Side-chain requirements for an antibody Fv against a positive regulator of CheA

The target is a protein from Myxococcota described as a positive regulator of CheA activity, and the sequence used here may represent one domain of it. The site considered is made up mostly of strand residues, with smaller contributions from helices and loops, and it mixes aliphatic side chains with polar and basic ones.

Target sequence: MSVLHVLFRVGDAEYAIAADEVLQMESYDGATPVPNAAAHVAGIVQVRGRVVPVVDLRVRFNAPVRERTIDTRVVVAQRGERAVALLVDAAREVARLAPEQLKPPPPMVAAQSAGFVRAIAQVAGRMVMLIDLDRVVGEERLDGE

Starting Fv: VH: QVQLQQSGAELVKPGASVKLSCKASGYKFPFTEIYWVKQRPGQGLEWIGEIISNINLINFNEKFKSKATLTVDKSSSTAYMQLSSLTSEDSAVYYCTREDNHIYWGQGTLVTVSA VL: DIQMTQSPASLSVSVGETVTITCRASENIGNGIAWYQQKQGKSPQLLVYAANNGSDGVPSRFSGSGSGTQYSLKINSLQSEDFGSYYCQHLAIVPRTFGGGTKLEIK

Predicted starting complex, target first:
């Protein structure tokens, strides 16, 4: 059975997250800073009356941090009972990926992604890296929770 | 049993707009892909676009991006497609489909554009 | 965009024959393909999803196969109610393109 994924871009690389882990997507208008937050936490935003920490995936993945554009998005993801907003450079496409299309990340990709990528797939001739949401968010409590 | 009930046939003039509806019944699911398909008389099927209601994502075939507008009313379980600036090339049967763990089709709505 | 090349465009056959309809995707679509039957004046109906899974209520004489870029729909022992048009569709990415269709006619 194929599973619907949201495709998003961080820097020059393309990533995927299963759509059932996504609560919604929003344009990004900045985040309220939080003292003592980890470097990859841009701050907090309010989403439908709920305060949600913003994880800047450019920082988390050691990608270039570029000025926001009309395409900049937050992908609001569910981790257990907690929501996190993933700040990405664009998120406009979806794809269905069957389990047999998912391959383990090659050693170079695994090393460069710091363990945040659990699989790769080819979509329309492009390599797309499936993130491990738990590893991206981490075990530590995010400021603003 | 999932059923998709589409609105009735439309006879419209060139340059007008029309709003087609697709009401879903017999189903509840965490997220829903709804997409629309065009079929001109004697022709094949063309995918128009989709709305993924749980994440508020709308995607189009580029050919239809300026022609169609997709919306959903979750309270009535009804999807809508508005077609604007109608020409004779827009005369077709329009289907809605719903994809969950199965793919369901509505009965189709005939749109005829005639002076 | 991923193109779906469906063949043949039309086919004249007799009841009882075995028919194979093919679709080639311009790129790897995995199992992200569906097959539909459309009888004249009716909406399309799902026959096969995920390349090789028959939809509920579809007779076992319909079977799908293939992977990567090459896919087939096979109809064993054709019945009189099987005449009509058949379409493949990929569901991998946007746009979710249909094949050109196959009209199956009585010989």
């Amino acid at each position: 059975m194929s599973v619907l994924h949201v495709l998003f871009r961080v820097g020059d690389a393309e990533y995927a997250i299963a759509a059932d882990e996504v609560l919604q997507m929003e344009s990004y208008d900045g985040a309220t800073p939080v003292p003592n937050a980890a470097a990859h936490v841009a701050g907090i935003v309010q989403v439908r009356g709920r305060v949600v920490p913003v994880v800047d995936l450019r920082v988390r993945f050691n990608a270039p941090v570029r000025e926001r554009t009309i395409d900049t998005r937050v992908v609001v993801a569910q981790r257990g009972e907690r929501a996190v907003a993933l700040l990405v450079d664009a998120a406009r496409e979806v794809a269905r990926l069957a389990p047999e299309q998912l391959k383990p990340p090659p050693p170079m990709v695994a090393a460069q992604s710091a363990g945040f990528v659990r699989a790769i797939a080819q979509v329309a001739g492009r390599m797309v890296m499936l993130i491990d949401l738990d590893r991206v968010v981490g075990e530590e409590r995010l400021d603003g929770e | 049993q999932v059923q998709l009930q589409q609105s009735g046939a439309e006879l419209v003039k060139p340059g007008a707009s029309v709003k087609l509806s697709c009401k879903a019944s017999g189903y509840k699911f965490p997220f829903t892909e709804i997409y629309w398909v065009k079929q001109r008389p004697g022709q094949g099927l063309e995918w128009i676009g989709e709305i993924i209601s749980n994440i508020n994502l709308i995607n189009f075939n580029e050919k239809f991006k300026s022609k169609a507008t997709l919306t959903v009313d979750k309270s009535s379980s009804t999807a809508y497609m508005q077609l604007s600036s109608l020409t004779s090339e827009d005369s077709a049967v329009y289907y809605c489909t719903r994809e969950d763990n199965h793919i369901y089709w509505g009965q189709g709505t005939l749109v005829t554009v005639s002076a | 965009d991923i193109q779906m090349t469906q063949s043949p465009a039309s086919l004249s056959v007799s009841v009882g024959e075995t028919v194979t309809i093919t679709c080639r995707a311009s790129e790897n679509i995995g199992n992200g393909i569906a097959w539909y039957q459309q009888k004249q004046g009716k909406s399309p109906q799902l026959l096969v999803y995920a390349a090789n899974n028959g939809s509920d209520g579809v007779p076992s004489r319909f079977s799908g196969s293939g992977s990567g870029t090459q896919y087939s729909l096979k109809i064993n022992s054709l019945q009189s109610e099987d005449f009509g048009s058949y379409y493949c569709q990929h569901l991998a990415i946007v746009p979710r393109t249909f094949g050109g269709g196959t009209k199956l006619e009585i010989k």

All structures and outcomes described here come from computation, and none reflects a measured affinity. Residues are numbered sequentially along each chain, without an antibody numbering scheme, and binder residues are marked VH or VL. Each trial is made on, and compared with, the current lead, meaning the best design so far. The first lead is the starting Fv, which cannot be placed reliably on the target and therefore has no assignable contacts.

1. VL Val94Leu lengthens an aliphatic side chain in CDR-L3, where the valine has no established partner. Computed binding goes down, and the mutation is dropped. The variant also lacks a dependable bound position, so no contact explains the decline.

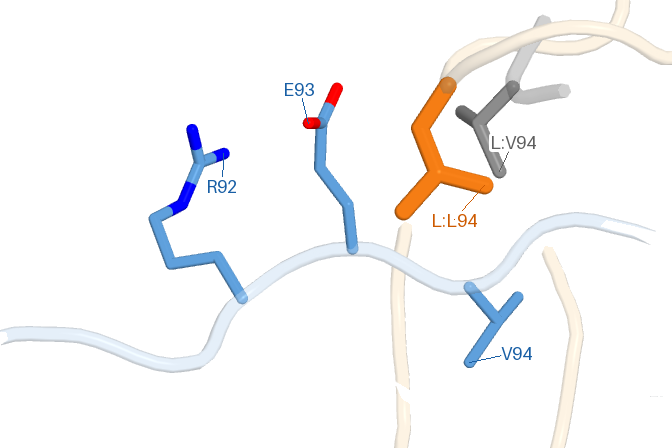
VL Val94Leu is shown with target Arg92, Glu93 and Val94, with the old side chain in gray, the new one in orange and target residues in blue. In every panel, a dashed line is a polar contact in that particular model; the discussion ignores those that don't recur across predictions.

2. VL Gly30Ile puts a branched hydrophobic side chain on a CDR-L1 position that has none. The result is lower computed binding, and the glycine stays. Isoleucine may restrict a loop conformation open to glycine, but the complex is too uncertain to support that inference.

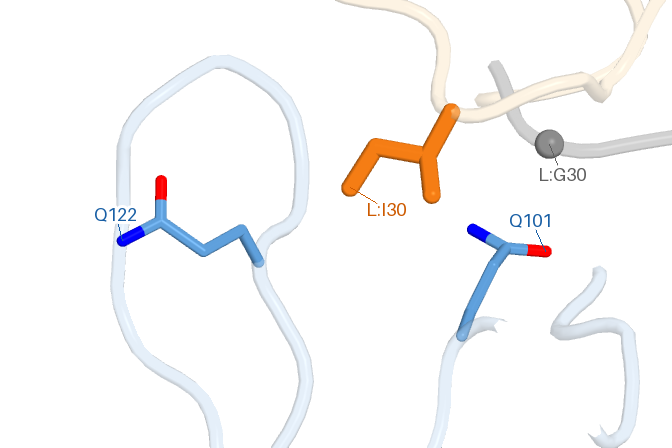
VL Gly30Ile is shown with target Gln101 and Gln122.

3. VH Asn54Val and VH Asn56Arg together exchange two neutral amides in CDR-H2 for a small hydrophobic group and a long, positively charged one. The pair lowers computed binding and is not retained. Placement on the target remains unresolved, and the loss cannot be assigned to either mutation.

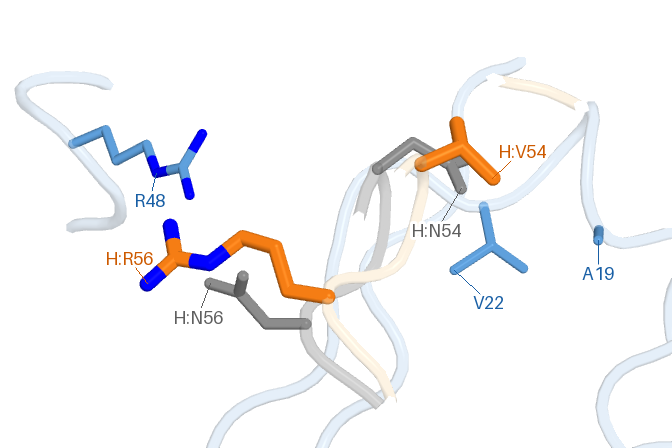
VH Asn54Val and VH Asn56Arg appear with target Ala19, Val22 and Arg48.

4. VL Arg96Gly removes a long basic side chain from CDR-L3 and gives the backbone more freedom. Computed binding falls, so the arginine is kept. A more mobile loop is one possible cause, although neither design offers a trustworthy interface to examine.

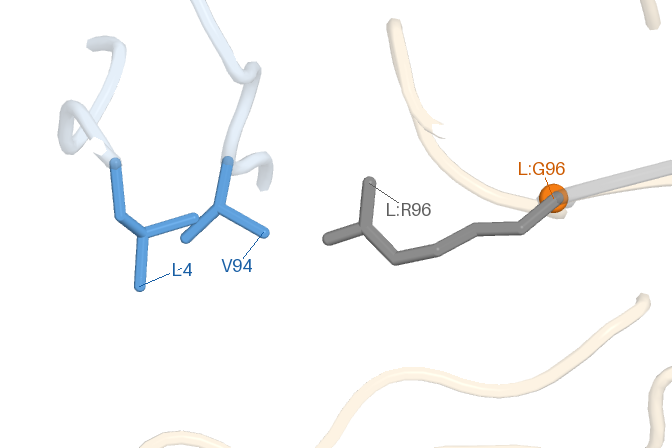
VL Arg96Gly is drawn with target Leu4 and Val94.

5. VH Ile52Trp enlarges a hydrophobic residue in CDR-H2, while VL Asn31Met replaces an amide in CDR-L1 with a flexible nonpolar chain. Relative to the current lead, computed binding goes down, and both are discarded. The added hydrophobic surface yields no well-defined complex, and the two effects cannot be separated.

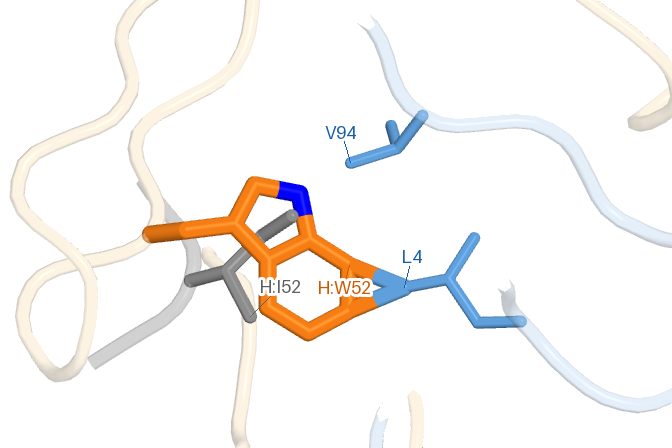
VH Ile52Trp is shown with target Leu4 and Val94.

6. VH Ile55Asn trades a hydrophobic CDR-H2 side chain for a polar one of similar size. This reduces computed binding, leaving the lead unchanged. Loss of nonpolar surface is a plausible reason, but the Fv still has no settled orientation in which to confirm it.

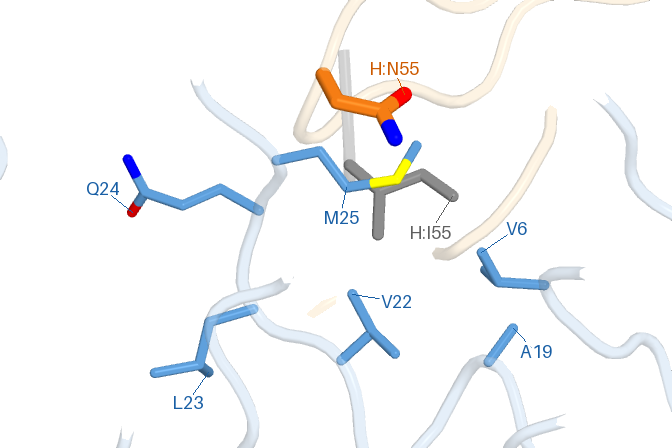
VH Ile55Asn appears with target Val6, Ala19, Val22, Leu23, Gln24 and Met25.

7. VL Val94Phe revisits the CDR-L3 position of trial 1, now with an aromatic ring. Computed binding declines, and valine remains. No reliable contacts emerge, though the results for leucine and phenylalanine together suggest that extra bulk, or the loss of β-branching, is unfavorable here in the starting Fv.

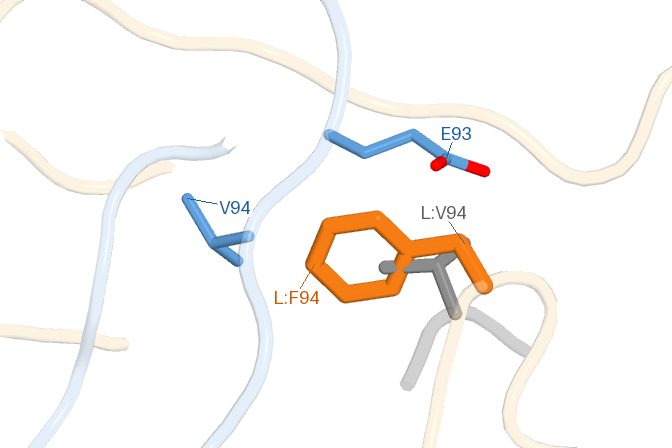
VL Val94Phe is drawn with target Glu93 and Val94.

8. VL Ala92Tyr replaces a methyl group in CDR-L3, with no assignable contacts, by a phenolic ring. Computed binding goes up sharply, and the variant becomes the current lead. The Fv now adopts a well-defined position, in which the backbone of VL Tyr92 forms a hydrogen bond with the backbone of target Arg96. Its side chain also hydrogen bonds to the backbone of target Gln122 and Ala124. Tyrosine probably suits this position because its rigid ring holds a hydroxyl far enough out to reach a second segment of the target, which alanine cannot do.

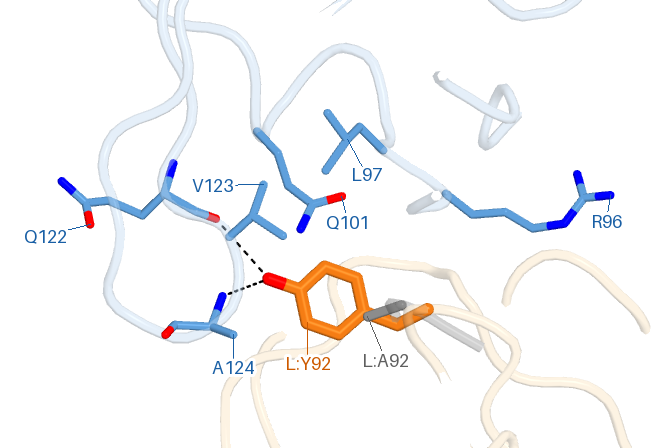
VL Ala92Tyr is shown with target Arg96, Leu97, Gln101, Gln122, Val123 and Ala124.

9. VH Glu99Tyr alters a CDR-H3 glutamate that lies against target Arg96 and forms a salt bridge with it. Computed binding rises, and the mutation joins VL Ala92Tyr in the lead. The tyrosine gives up the salt bridge but stays in close contact with the arginine. A broad aromatic face can complement an arginine side chain well, and the likely explanation is that this packing outweighs a charge pair that is costly to remove from water.

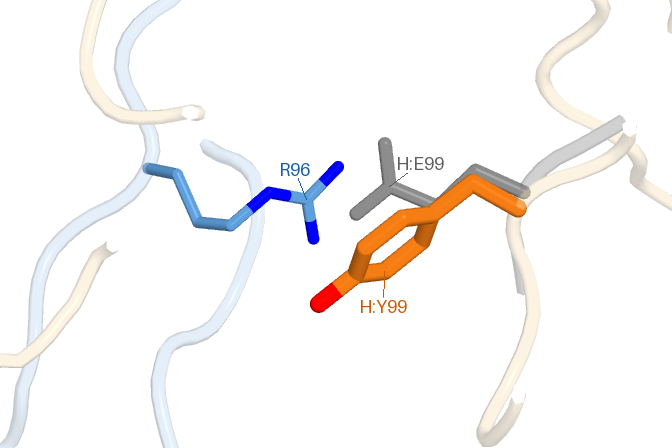
VH Glu99Tyr is shown with target Arg96.

10. VL Leu91Trp enlarges a CDR-L3 residue whose backbone makes a hydrogen bond to target Arg96. With this mutation computed binding goes down, so leucine is retained. Tryptophan rests against the arginine, but the hydrogen bond disappears. The bulky indole may shift the loop or the arginine enough to sacrifice a polar contact worth more than the added packing.

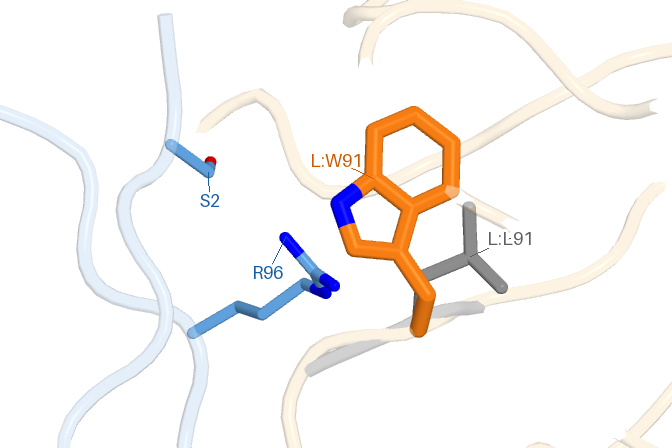
VL Leu91Trp appears with target Ser2 and Arg96.

11. VL Tyr92Trp exchanges one aromatic residue for another in CDR-L3. In the current lead, the tyrosine keeps its hydrogen bonds to the backbone of target Arg96, Gln122 and Ala124, and also sits against target Leu97 and Val123. Computed binding drops steeply, and tyrosine stays. The variant can no longer be positioned with confidence. Since neither alanine nor tryptophan matches tyrosine, the position probably depends on the shape of the phenol and the placement of its hydroxyl, more than on bulk alone.

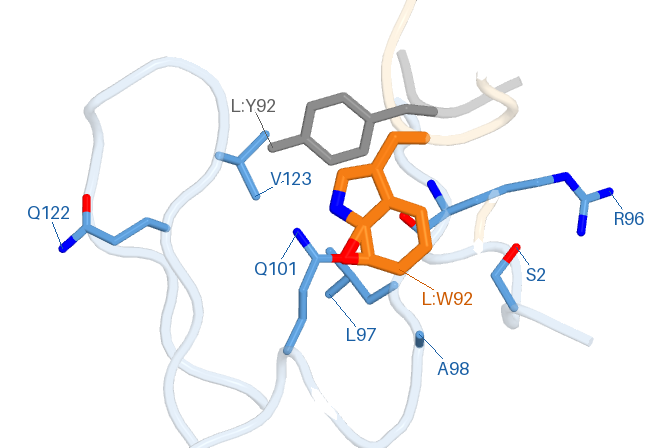
VL Tyr92Trp is drawn with target Ser2, Arg96, Leu97, Ala98, Gln101, Gln122 and Val123.

12. VH Phe31Ile changes a CDR-H1 residue in contact with target Ala19, and VH Tyr99Glu removes the ring lying against target Arg96. Together they bring computed binding down, and neither is carried forward. Isoleucine still meets target Ala19 and glutamate regains its salt bridge, while VL Tyr92 loses its packing against target Leu97. Trial 9 suggests that the return to glutamate accounts for at least part of the decline, but the effect of the isoleucine is not isolated.

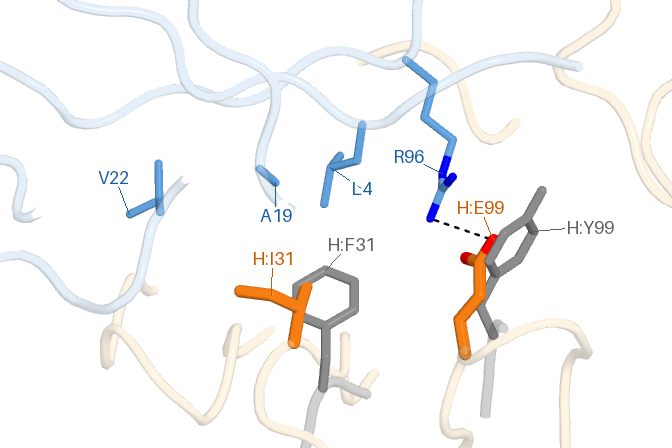
VH Phe31Ile and VH Tyr99Glu are shown with target Leu4, Ala19, Val22 and Arg96.

13. VH Tyr99Ser keeps a hydroxyl in CDR-H3 but deletes the ring that contacts target Arg96. Computed binding is lower, and the lead stands. Serine only grazes the arginine. With both glutamate and serine falling short of tyrosine, the packing surface of the ring is the likeliest source of its advantage.

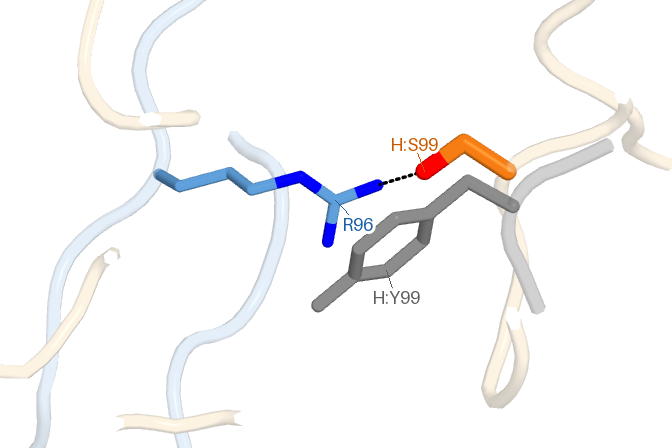
VH Tyr99Ser is drawn with target Arg96.

14. VH Asn54Asp adds a negative charge in CDR-H2, where the asparagine lightly brushes target Val22, Leu23, Gln24 and Arg48. It is paired with VL Gly30Ala, at a CDR-L1 glycine in marginal contact with target Gln101. A large fall in computed binding follows, and both mutations are dropped. The bound arrangement becomes uncertain, which such faint original contacts do not explain. Asparagine and glycine often support tight turns, so altered loop geometry is possible, but either mutation could be responsible.

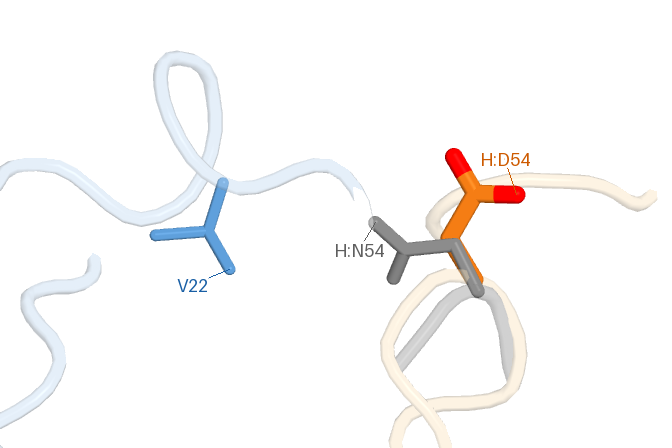
VH Asn54Asp is shown with target Val22.

15. VL Asn31Asp and VL Gly32Asn change adjacent CDR-L1 residues, of which the asparagine hydrogen bonds to target Ser2 and the glycine only just reaches it. Computed binding goes up, and both mutations enter the lead. VL Asp31 has no persistent target contact, whereas VL Asn32 takes over the hydrogen bond to target Ser2, bonds to the backbone of target Arg96 and packs against that residue. Elsewhere, VL Tyr92 loses its packing against target Leu97. The new amide contacts plausibly outweigh this loss, although neither mutation is tested alone and the aspartate may contribute indirectly.

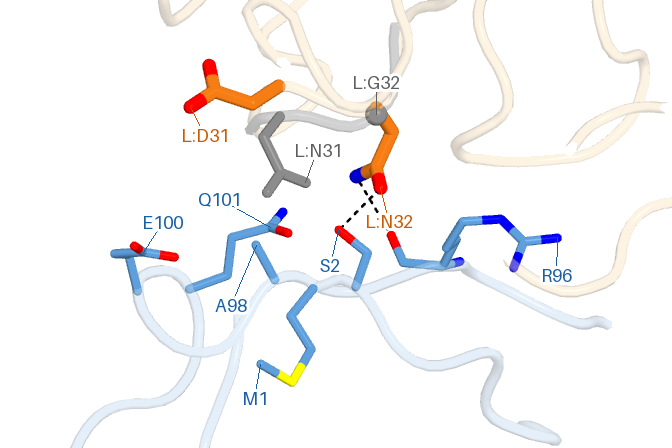
VL Asn31Asp and VL Gly32Asn appear with target Met1, Ser2, Arg96, Ala98, Glu100 and Gln101.

The best design overall is the product of trial 15, carrying VH Glu99Tyr, VL Asn31Asp, VL Gly32Asn and VL Ala92Tyr. Its computed binding is far above that of the starting Fv, and its interface is predicted with confidence.

Final Fv: VH: QVQLQQSGAELVKPGASVKLSCKASGYKFPFTEIYWVKQRPGQGLEWIGEIISNINLINFNEKFKSKATLTVDKSSSTAYMQLSSLTSEDSAVYYCTRYDNHIYWGQGTLVTVSA VL: DIQMTQSPASLSVSVGETVTITCRASENIGDNIAWYQQKQGKSPQLLVYAANNGSDGVPSRFSGSGSGTQYSLKINSLQSEDFGSYYCQHLYIVPRTFGGGTKLEIK

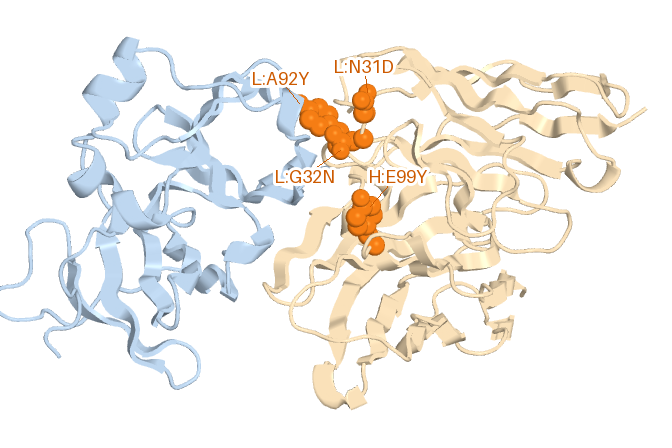
The whole final complex is shown with the target in pale blue, the binder in pale orange and the side chains that differ from the start as orange spheres.

Taken together, the predictions favor a binder that surrounds target Arg96 and engages both its side chain and its backbone. VH Glu33 supplies a salt bridge, VH Tyr35 a hydrogen bond and VH Tyr99 an aromatic surface. VL Leu91 and VL Tyr92 bond to this arginine through their own backbones, while the amide of VL Asn32, introduced alongside VL Asp31, links it to target Ser2. The clearest preference is for tyrosine at VL 92, whose hydroxyl reaches the backbone of target Ala124 in the final model.

Around this polar center, the modelled interface rests largely on hydrophobic side chains. VH Phe31 meets target Ala19, VH Ile52 meets target Leu4, and VH Ile55 covers target Val22, Leu23 and Gln24. VH Leu57 and VL Ile93 lie against target Met25 and Ala95, respectively. Like charges remain close where VH Lys74 approaches target Arg48 and VL Arg96 approaches target Arg96, but no trial shows that relieving them helps, and VL Arg96Gly lowers computed binding in the starting Fv.

The predictions disfavor tryptophan at VL 91 or VL 92, glutamate or serine at VH 99 and, in the starting Fv, leucine or phenylalanine at VL 94 and asparagine at VH 55. Every variant that alters VL Gly30 or VH Asn54 also loses computed binding, although most of these carry a second mutation. What the predictions favor is therefore a tyrosine at both VL 92 and VH 99, well-placed hydrogen-bonding groups around target Arg96, and retention of the hydrophobic contacts made by VH.